Engineer: The target is a DUF3244 domain-containing protein from Parabacteroides.

Target sequence: MKTIKKLGNLILILTISLPCFAKKKVEFKGDFRKWIKTSTSEIPIHGWVEDNNKDLLLEFSTNLGTVQVTVTNSEGEIVYNQSIVTKPSVVISLDEEIREGATVSITDGKNLVYGEI

Starting minibinder: SERREMLRRLRMEILSALDEFLDKKRDEPGAPEKIDYYIGQLQPPNPDDLRRVIAGIRAEIAQ

Computed backbone of the complex, before any changes:
């Protein structure tokens, strides 16, 4: 007998409102229409550089599967290039500070969003 | 600096051109590999190299 207890899923929406501590929001652009089937015009990905300037917080408002995240520094060097499984919150830690002029791109090979810091 | 700003604009133009490439070509064989290749081409430190990358993406779009 399989009785699966469905725990009430408490989706804790961590609304990180950091007006005093937020360093930089990443303003994403790009074509997301094939990633999600929705009438919304909002890109389902949000990003911030944390106060330590080394952590990139990514929030995925929907499951996008596995994506490749690429971060370049302001000189154009790739400082991160890994595939991740999307989760509501993902933190990417870099070996160097993320400075103005850095870029972030997120793709599954068929869709691309991108932004700059 | 004006040079850094120009390089930044050209890199963003590369990413914008890749967005256009996907709009037209996402279902073609090899498109994921081309995206991976062109993301790697953000690294050249001079404007003429970046302009050549942009032209290459536009040629891919025109095929």
């Amino acid at each position: 007998m399989k009785t699966i207890k469905k725990l009430g899923n408490l989706i804790l929406i961590l609304t990180i409102s950091l007006p005093c501590f937020a360093k930089k929001k990443v303003e994403f652009k790009g074509d997301f229409r094939k990633w999600i089937k929705t009438s919304t015009s909002e890109i389902p990905i949000h990003g911030w550089v944390e106060d330590n300037n080394k952590d990139l917080l990514l929030e995925f408002s929907t499951n996008l599967g596995t994506v490749q995240v690429t971060v370049t520094n302001s000189e154009g060097e790739i400082v991160y290039n890994q595939s991740i499984v999307t989760k509501p919150s993902v933190v990417i830690s870099l070996d160097e500070e993320i400075r103005e002029g850095a870029t972030v791109s997120i793709t599954d090979g068929k869709n691309l969003v991108y932004g700059e810091i | 600096s004006e040079r850094r700003e120009m390089l930044r604009r050209l890199r963003m133009e590369i990413l914008s051109a890749l967005d256009e490439f996907l709009d037209k070509k996402r279902d073609e064989p090899g498109a994921p590999e081309k995206i991976d290749y062109y993301i790697g081409q953000l690294q050249p430190p001079n404007p003429d190299d970046l302009r050549r990358v942009i032209a290459g993406i536009r040629a891919e779009i025109a095929q």

Analyst: All structures and binding effects discussed here are computed predictions, not measurements.

Engineer: The starting minibinder is our template, the best design so far. Its L22 rests against target K110, N111 and L112, and its I35 against target T107. Verdict on L22K/I35L?

Analyst: Predicted to be detrimental. No reliable bound arrangement emerges. Lysine may be unwelcome beside the target's positive K110, but its effect can't be separated from that of I35L.

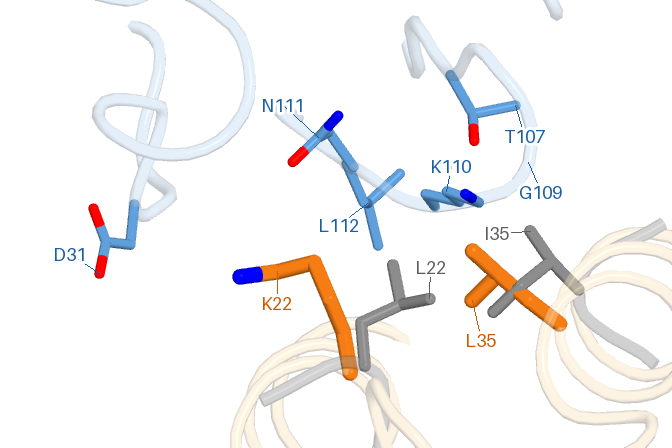
L22K/I35L near target T107, K110, N111 and L112, with old side chains gray, new ones orange and target residues blue. Only one of the repeated predictions is pictured each time, with dashes for its possible hydrogen bonds; a bond that most other predictions lack is treated as absent in the text.

Engineer: Next is R11S/R26Y/P32Y. Binder R11 hydrogen-bonds to the target backbone at S74 and E75, loop residue R26 to target N111 and the K110 backbone, and binder P32 touches target G109. If built, would this design beat the template?

Analyst: Probably not; it is expected to fall far short. Its placement on the target is uncertain. Losing the arginines' hydrogen bonds could matter, as could fitting in the bulky tyrosines.

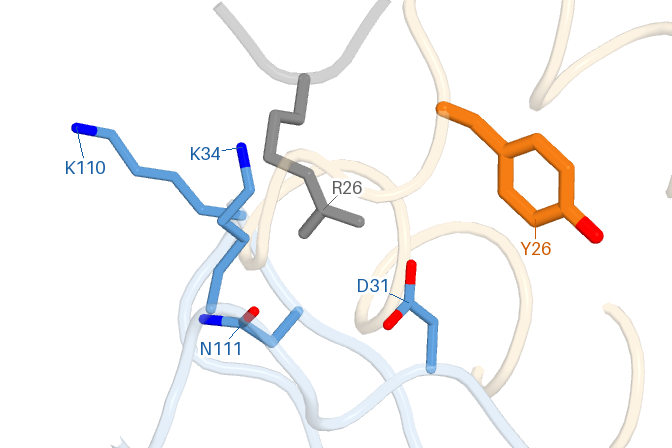
R26Y, overlaid on the template's pose, near target D31, K34, K110 and N111.

Engineer: R26W/I39S/L42T changes that loop arginine along with I39 and L42 in the binder's second helix, which lie against target T70 and T72. Does it outperform the template?

Analyst: No, it underperforms badly in the predictions, with no dependable pose. Small polar side chains may cover those strand threonines poorly, though the tryptophan could also be responsible.

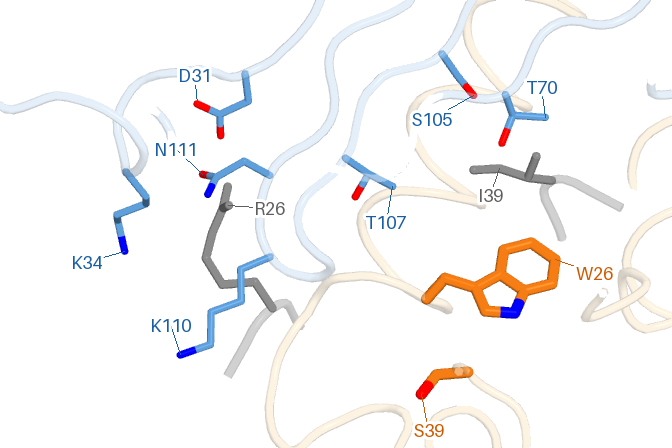
R26W and I39S, overlaid on the template's pose, near target K34, T70, K110 and N111.

Engineer: In the binder's first helix, M12 contacts target Y114 and E116, while L18 grazes target L112. Verdict on M12L/L18F?

Analyst: Strongly detrimental, as modelled, so the template stays. The new contacts can't be read reliably. Branched leucine may fit less well than flexible methionine, or phenylalanine may crowd its surroundings.

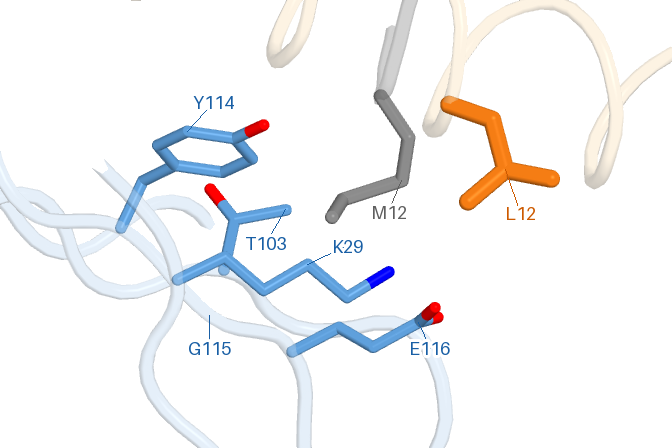
M12L, overlaid on the template's pose, near target Y114, G115 and E116.

Engineer: D19Q replaces a first-helix aspartate that leans on target Y114. Assuming it were built, would it beat the template?

Analyst: Most likely, yes, by a large predicted margin, and it becomes the template. Q19 hydrogen-bonds to the target backbone at K29 and L112 and nestles against L112 and Y114. Binder M12 also gains contact with target T103, and binder L18 with target L112. Glutamine is longer and, unlike aspartate, can donate hydrogen bonds, which probably lets it engage that backbone.

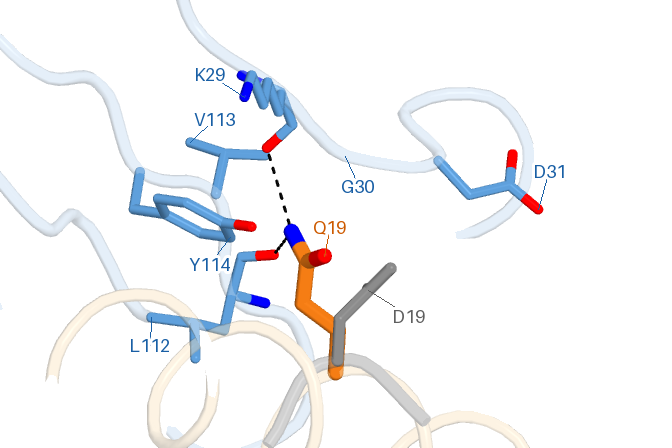
D19Q near target K29, L112 and Y114.

Engineer: Now R8L/D23E/P44V. In the binder's first helix, R8 forms a salt bridge with target E116 and D23 just brushes target K34. Its loop residue P44 has no lasting contact. Does this design outperform the template?

Analyst: Yes, it is predicted to, and all three substitutions carry forward. L8 sits against target G101 and E116, while E23 and V44 make no consistent contact, and binder M12 loses target T103. A better nonpolar fit at position 8 is plausible, but this design doesn't isolate it.

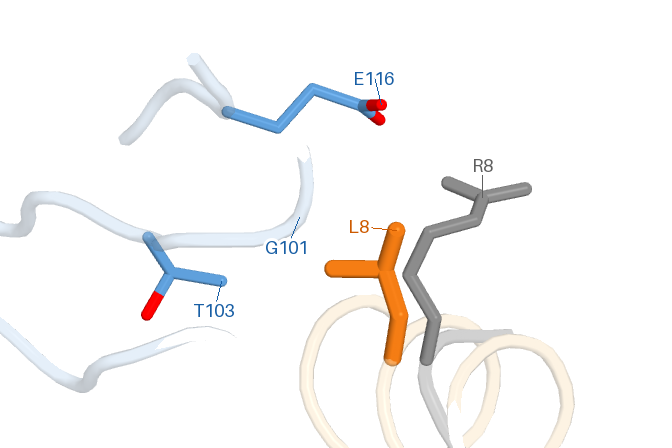
R8L near target G101, T103 and E116.

Engineer: Binder L22, in the first helix, still meets target K110, N111 and L112. Verdict on L22W?

Analyst: Highly detrimental by prediction. The binder finds no convincing placement, which suggests that tryptophan is too large for the space beside this target loop.

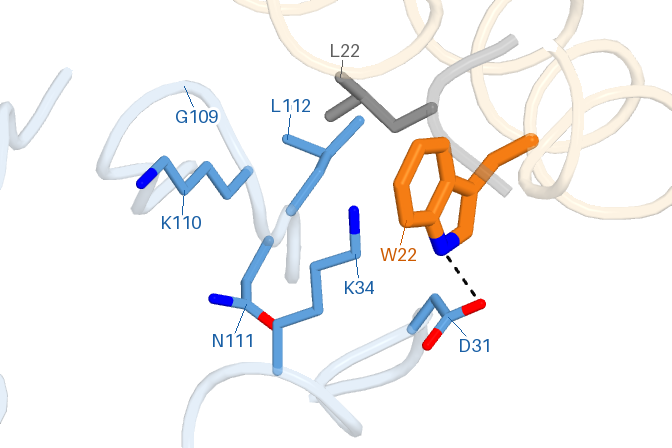
L22W near target K110, N111 and L112.

Engineer: P32R/I35V alters the second helix, where P32 touches target G109 and I35 touches target T107. If made, would it bind better than the template?

Analyst: Most likely, yes; the predictions make it the new template. R32 keeps the G109 contact and hydrogen-bonds to target Q68, while V35 has no regular partner. Binder M12 gains target G115, binder S16 gains target Y114, and binder L22 trades target L112 for G109. Arginine's reach may help, or the smaller valine may let the helices settle differently.

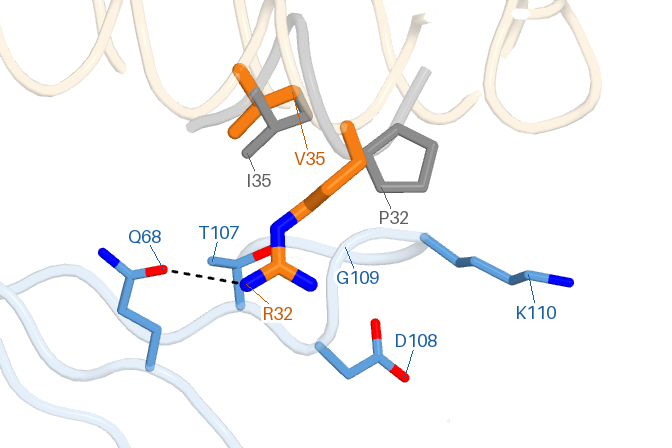
P32R/I35V near target Q68, T107 and G109.

Engineer: L8R restores the original arginine where leucine now contacts target G101 and E116. Does it outperform the template?

Analyst: No, its computed binding is weaker. The salt bridge to target E116 returns, but the G101 contact goes, as do those of binder M12 with target G115 and binder L22 with target G109. With position 8 isolated, leucine's fit appears to be worth more than the charge pair.

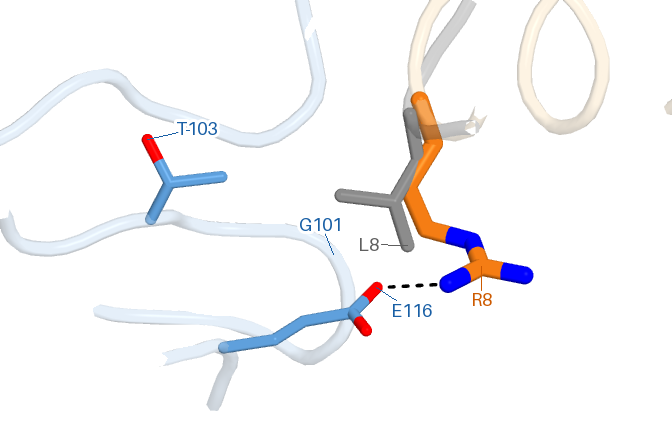
L8R near target G101, T103 and E116.

Engineer: Binder Q19 hydrogen-bonds to the target backbone at K29 and L112. Verdict on Q19I?

Analyst: Severely detrimental in the predictions, leaving no trustworthy pose. Isoleucine's side chain cannot form hydrogen bonds, so it probably leaves those backbone groups without a partner.

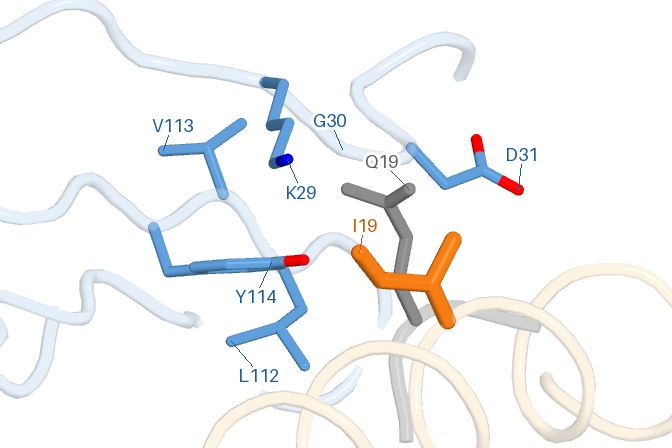
Q19I near target K29, L112 and Y114.

Engineer: R26N shortens the binder loop residue that hydrogen-bonds to target N111 and the K110 backbone. Assuming it were built, would it beat the template?

Analyst: Probably not; they are predicted to be about even, and the template keeps R26. N26 still touches target K110 but loses the hydrogen bonds, while binder L22 regains target L112. Those bonds apparently add little in this template, or the regained contact compensates.

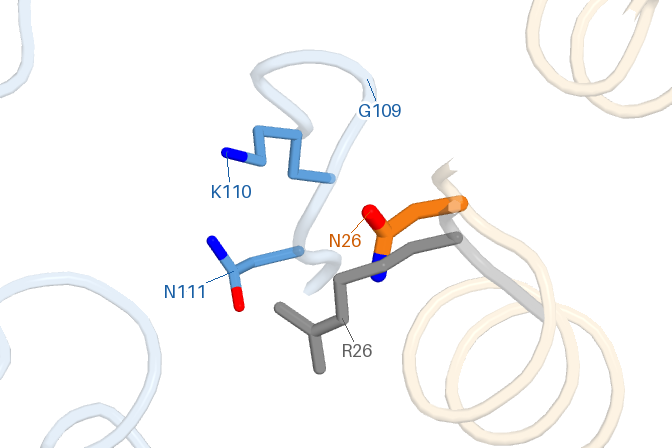
R26N near target G109, K110 and N111.

Engineer: Q19E puts an acid in place of the amide that bonds to the backbone of target K29 and L112. Does it outperform the template?

Analyst: No, it is modelled to underperform by a wide margin. E19 touches target G30, D31 and Y114 and hydrogen-bonds to Y114, but the backbone bonds vanish. Binder R26 exchanges its bond to target N111 for a salt bridge with target D31. Glutamate has glutamine's length, so reach alone seems insufficient. Like aspartate and isoleucine, it lacks a side-chain donor, and its charge may also sit poorly beside D31.

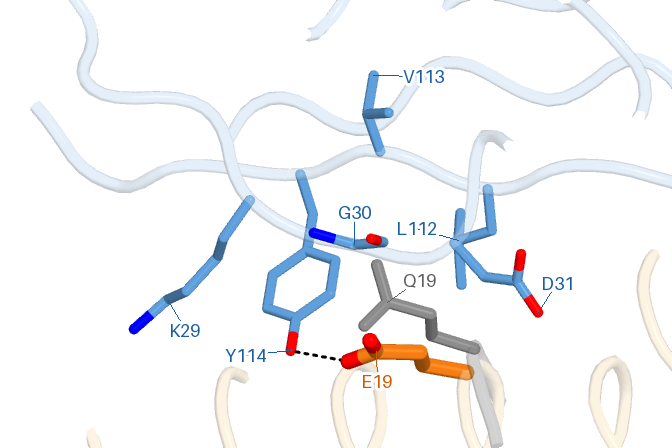
Q19E near target K29, G30, D31, L112 and Y114.

Engineer: D27, in the binder's loop, only skims target K110. Verdict on D27Q?

Analyst: Neutral, as predicted, so D27 stays. Q27 makes no persistent contact with the target, and the position is probably too peripheral for this substitution to matter.

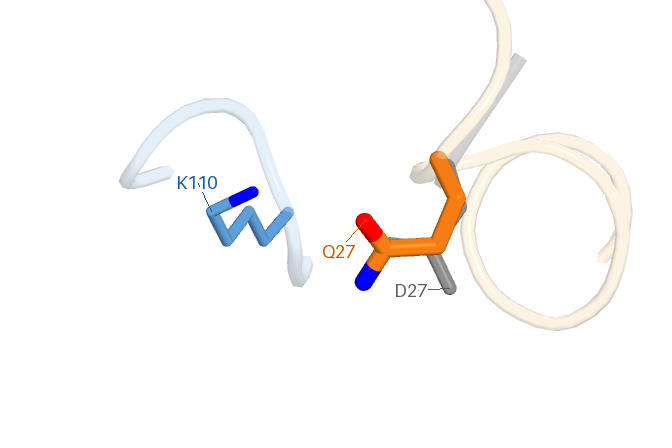
D27Q near target K110.

Engineer: In L15E/R32M, the first-helix leucine being replaced lies against target Y114, and the arginine bonds to target Q68 and touches G109. If built, would this design beat the template?

Analyst: Probably not; its expected binding falls far short, and no clear bound structure emerges. Putting a charge into a nonpolar contact is likely costly, but methionine also gives up arginine's hydrogen bonding, so either could contribute.

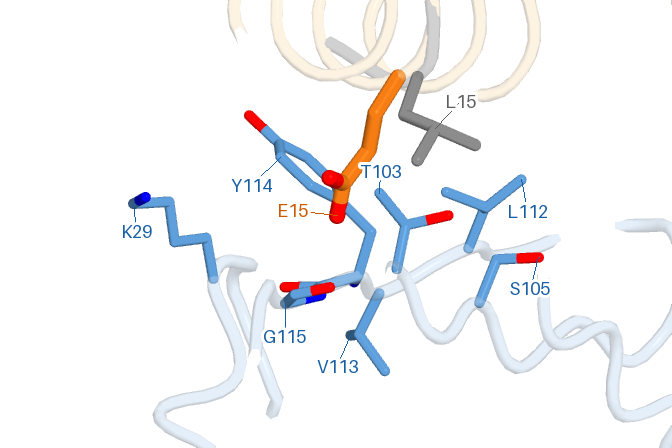
L15E, overlaid on the template's pose, near target T103, S105, L112 and Y114.

Engineer: Consider L8R/R32P/P45N. Binder L8 contacts target G101 and E116, binder R32 bonds to target Q68, and binder P45, in a loop, has no stable contact. Does it outperform the template?

Analyst: No, it is predicted to underperform. R8 keeps both neighbors and forms the E116 salt bridge, P32 touches target G109 without bonding to Q68, and N45 grazes target E75. Elsewhere, contacts with target L112 and T107 return, while those gained by binder M12, S16 and L22 with P32R/I35V disappear. L8R was unfavorable alone, so the share of the other substitutions is unclear.

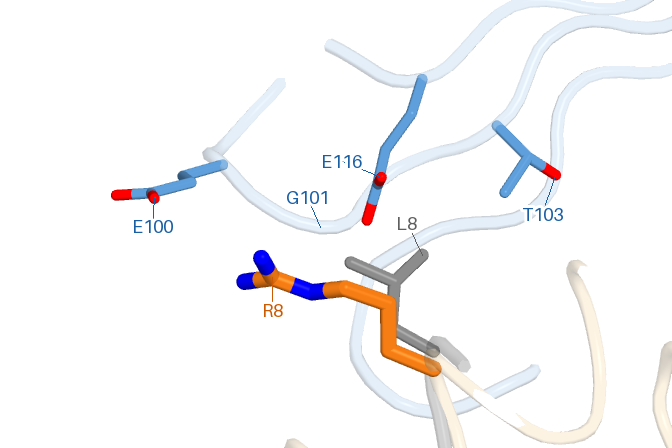
L8R near target E100, G101, T103 and E116.

Engineer: Binder L15 rests on target Y114, and binder R26 bonds to target N111 and the K110 backbone. Verdict on L15Q/R26Q?

Analyst: Strongly detrimental by prediction, with the binding geometry unresolved. Since R26N was tolerated, I suspect the loss of leucine's nonpolar contact with the tyrosine, though neither substitution appears on its own.

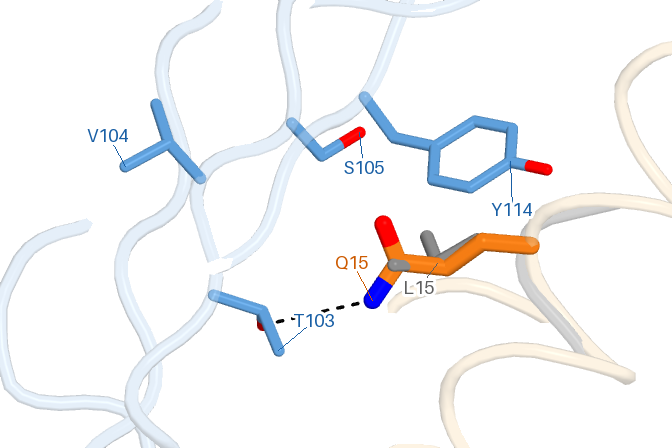
L15Q near target T103, S105 and Y114.

Engineer: Which design comes out best overall?

Analyst: The one carrying R8L/D19Q/D23E/P32R/I35V/P44V. It is predicted to bind far better than the start, and its interface is modelled with confidence.

Final sequence: SERREMLLRLRMEILSALQEFLEKKRDEPGAREKVDYYIGQLQVPNPDDLRRVIAGIRAEIAQ

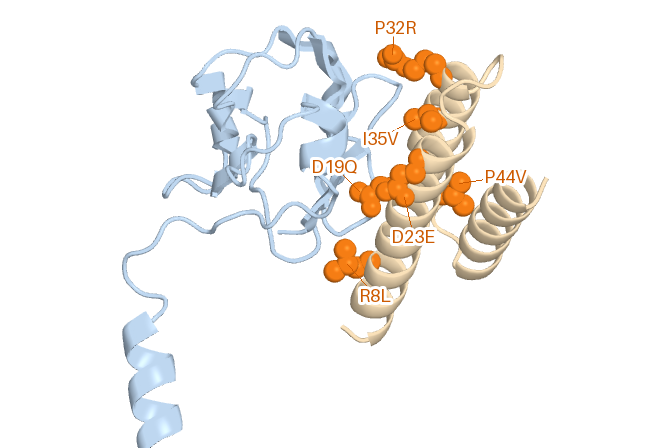
The whole final complex, with the target pale blue, the binder pale orange and side chains that differ from the start as orange spheres.

Engineer: What does this target want from a binder?

Analyst: The predictions favor a first helix lying along the target strand from L112 to E116. The clearest preference is glutamine at binder position 19, a neutral amide that reaches the backbone of target K29 and L112. Binder M12, L15 and S16 join it around target Y114, and nonpolar side chains look preferable at 12 and 15, although that evidence comes from combined substitutions. Leucine is favored over arginine at 8, and over tryptophan at 22, beside the target's G109 to N111 loop.

On the second helix, the predictions favor R32, which bonds to target Q68, together with V35, while binder I39 and L42 cover target T70 and T72. Binder R4 and R11 engage target E75 through a salt bridge and a backbone hydrogen bond, respectively. The binder's loop is more forgiving, accepting asparagine at 26 or glutamine at 27.

The predictions argue against an acid or isoleucine at 19, great bulk at 22, probably polar side chains at 15, and trading leucine's fit at 8 for a salt bridge.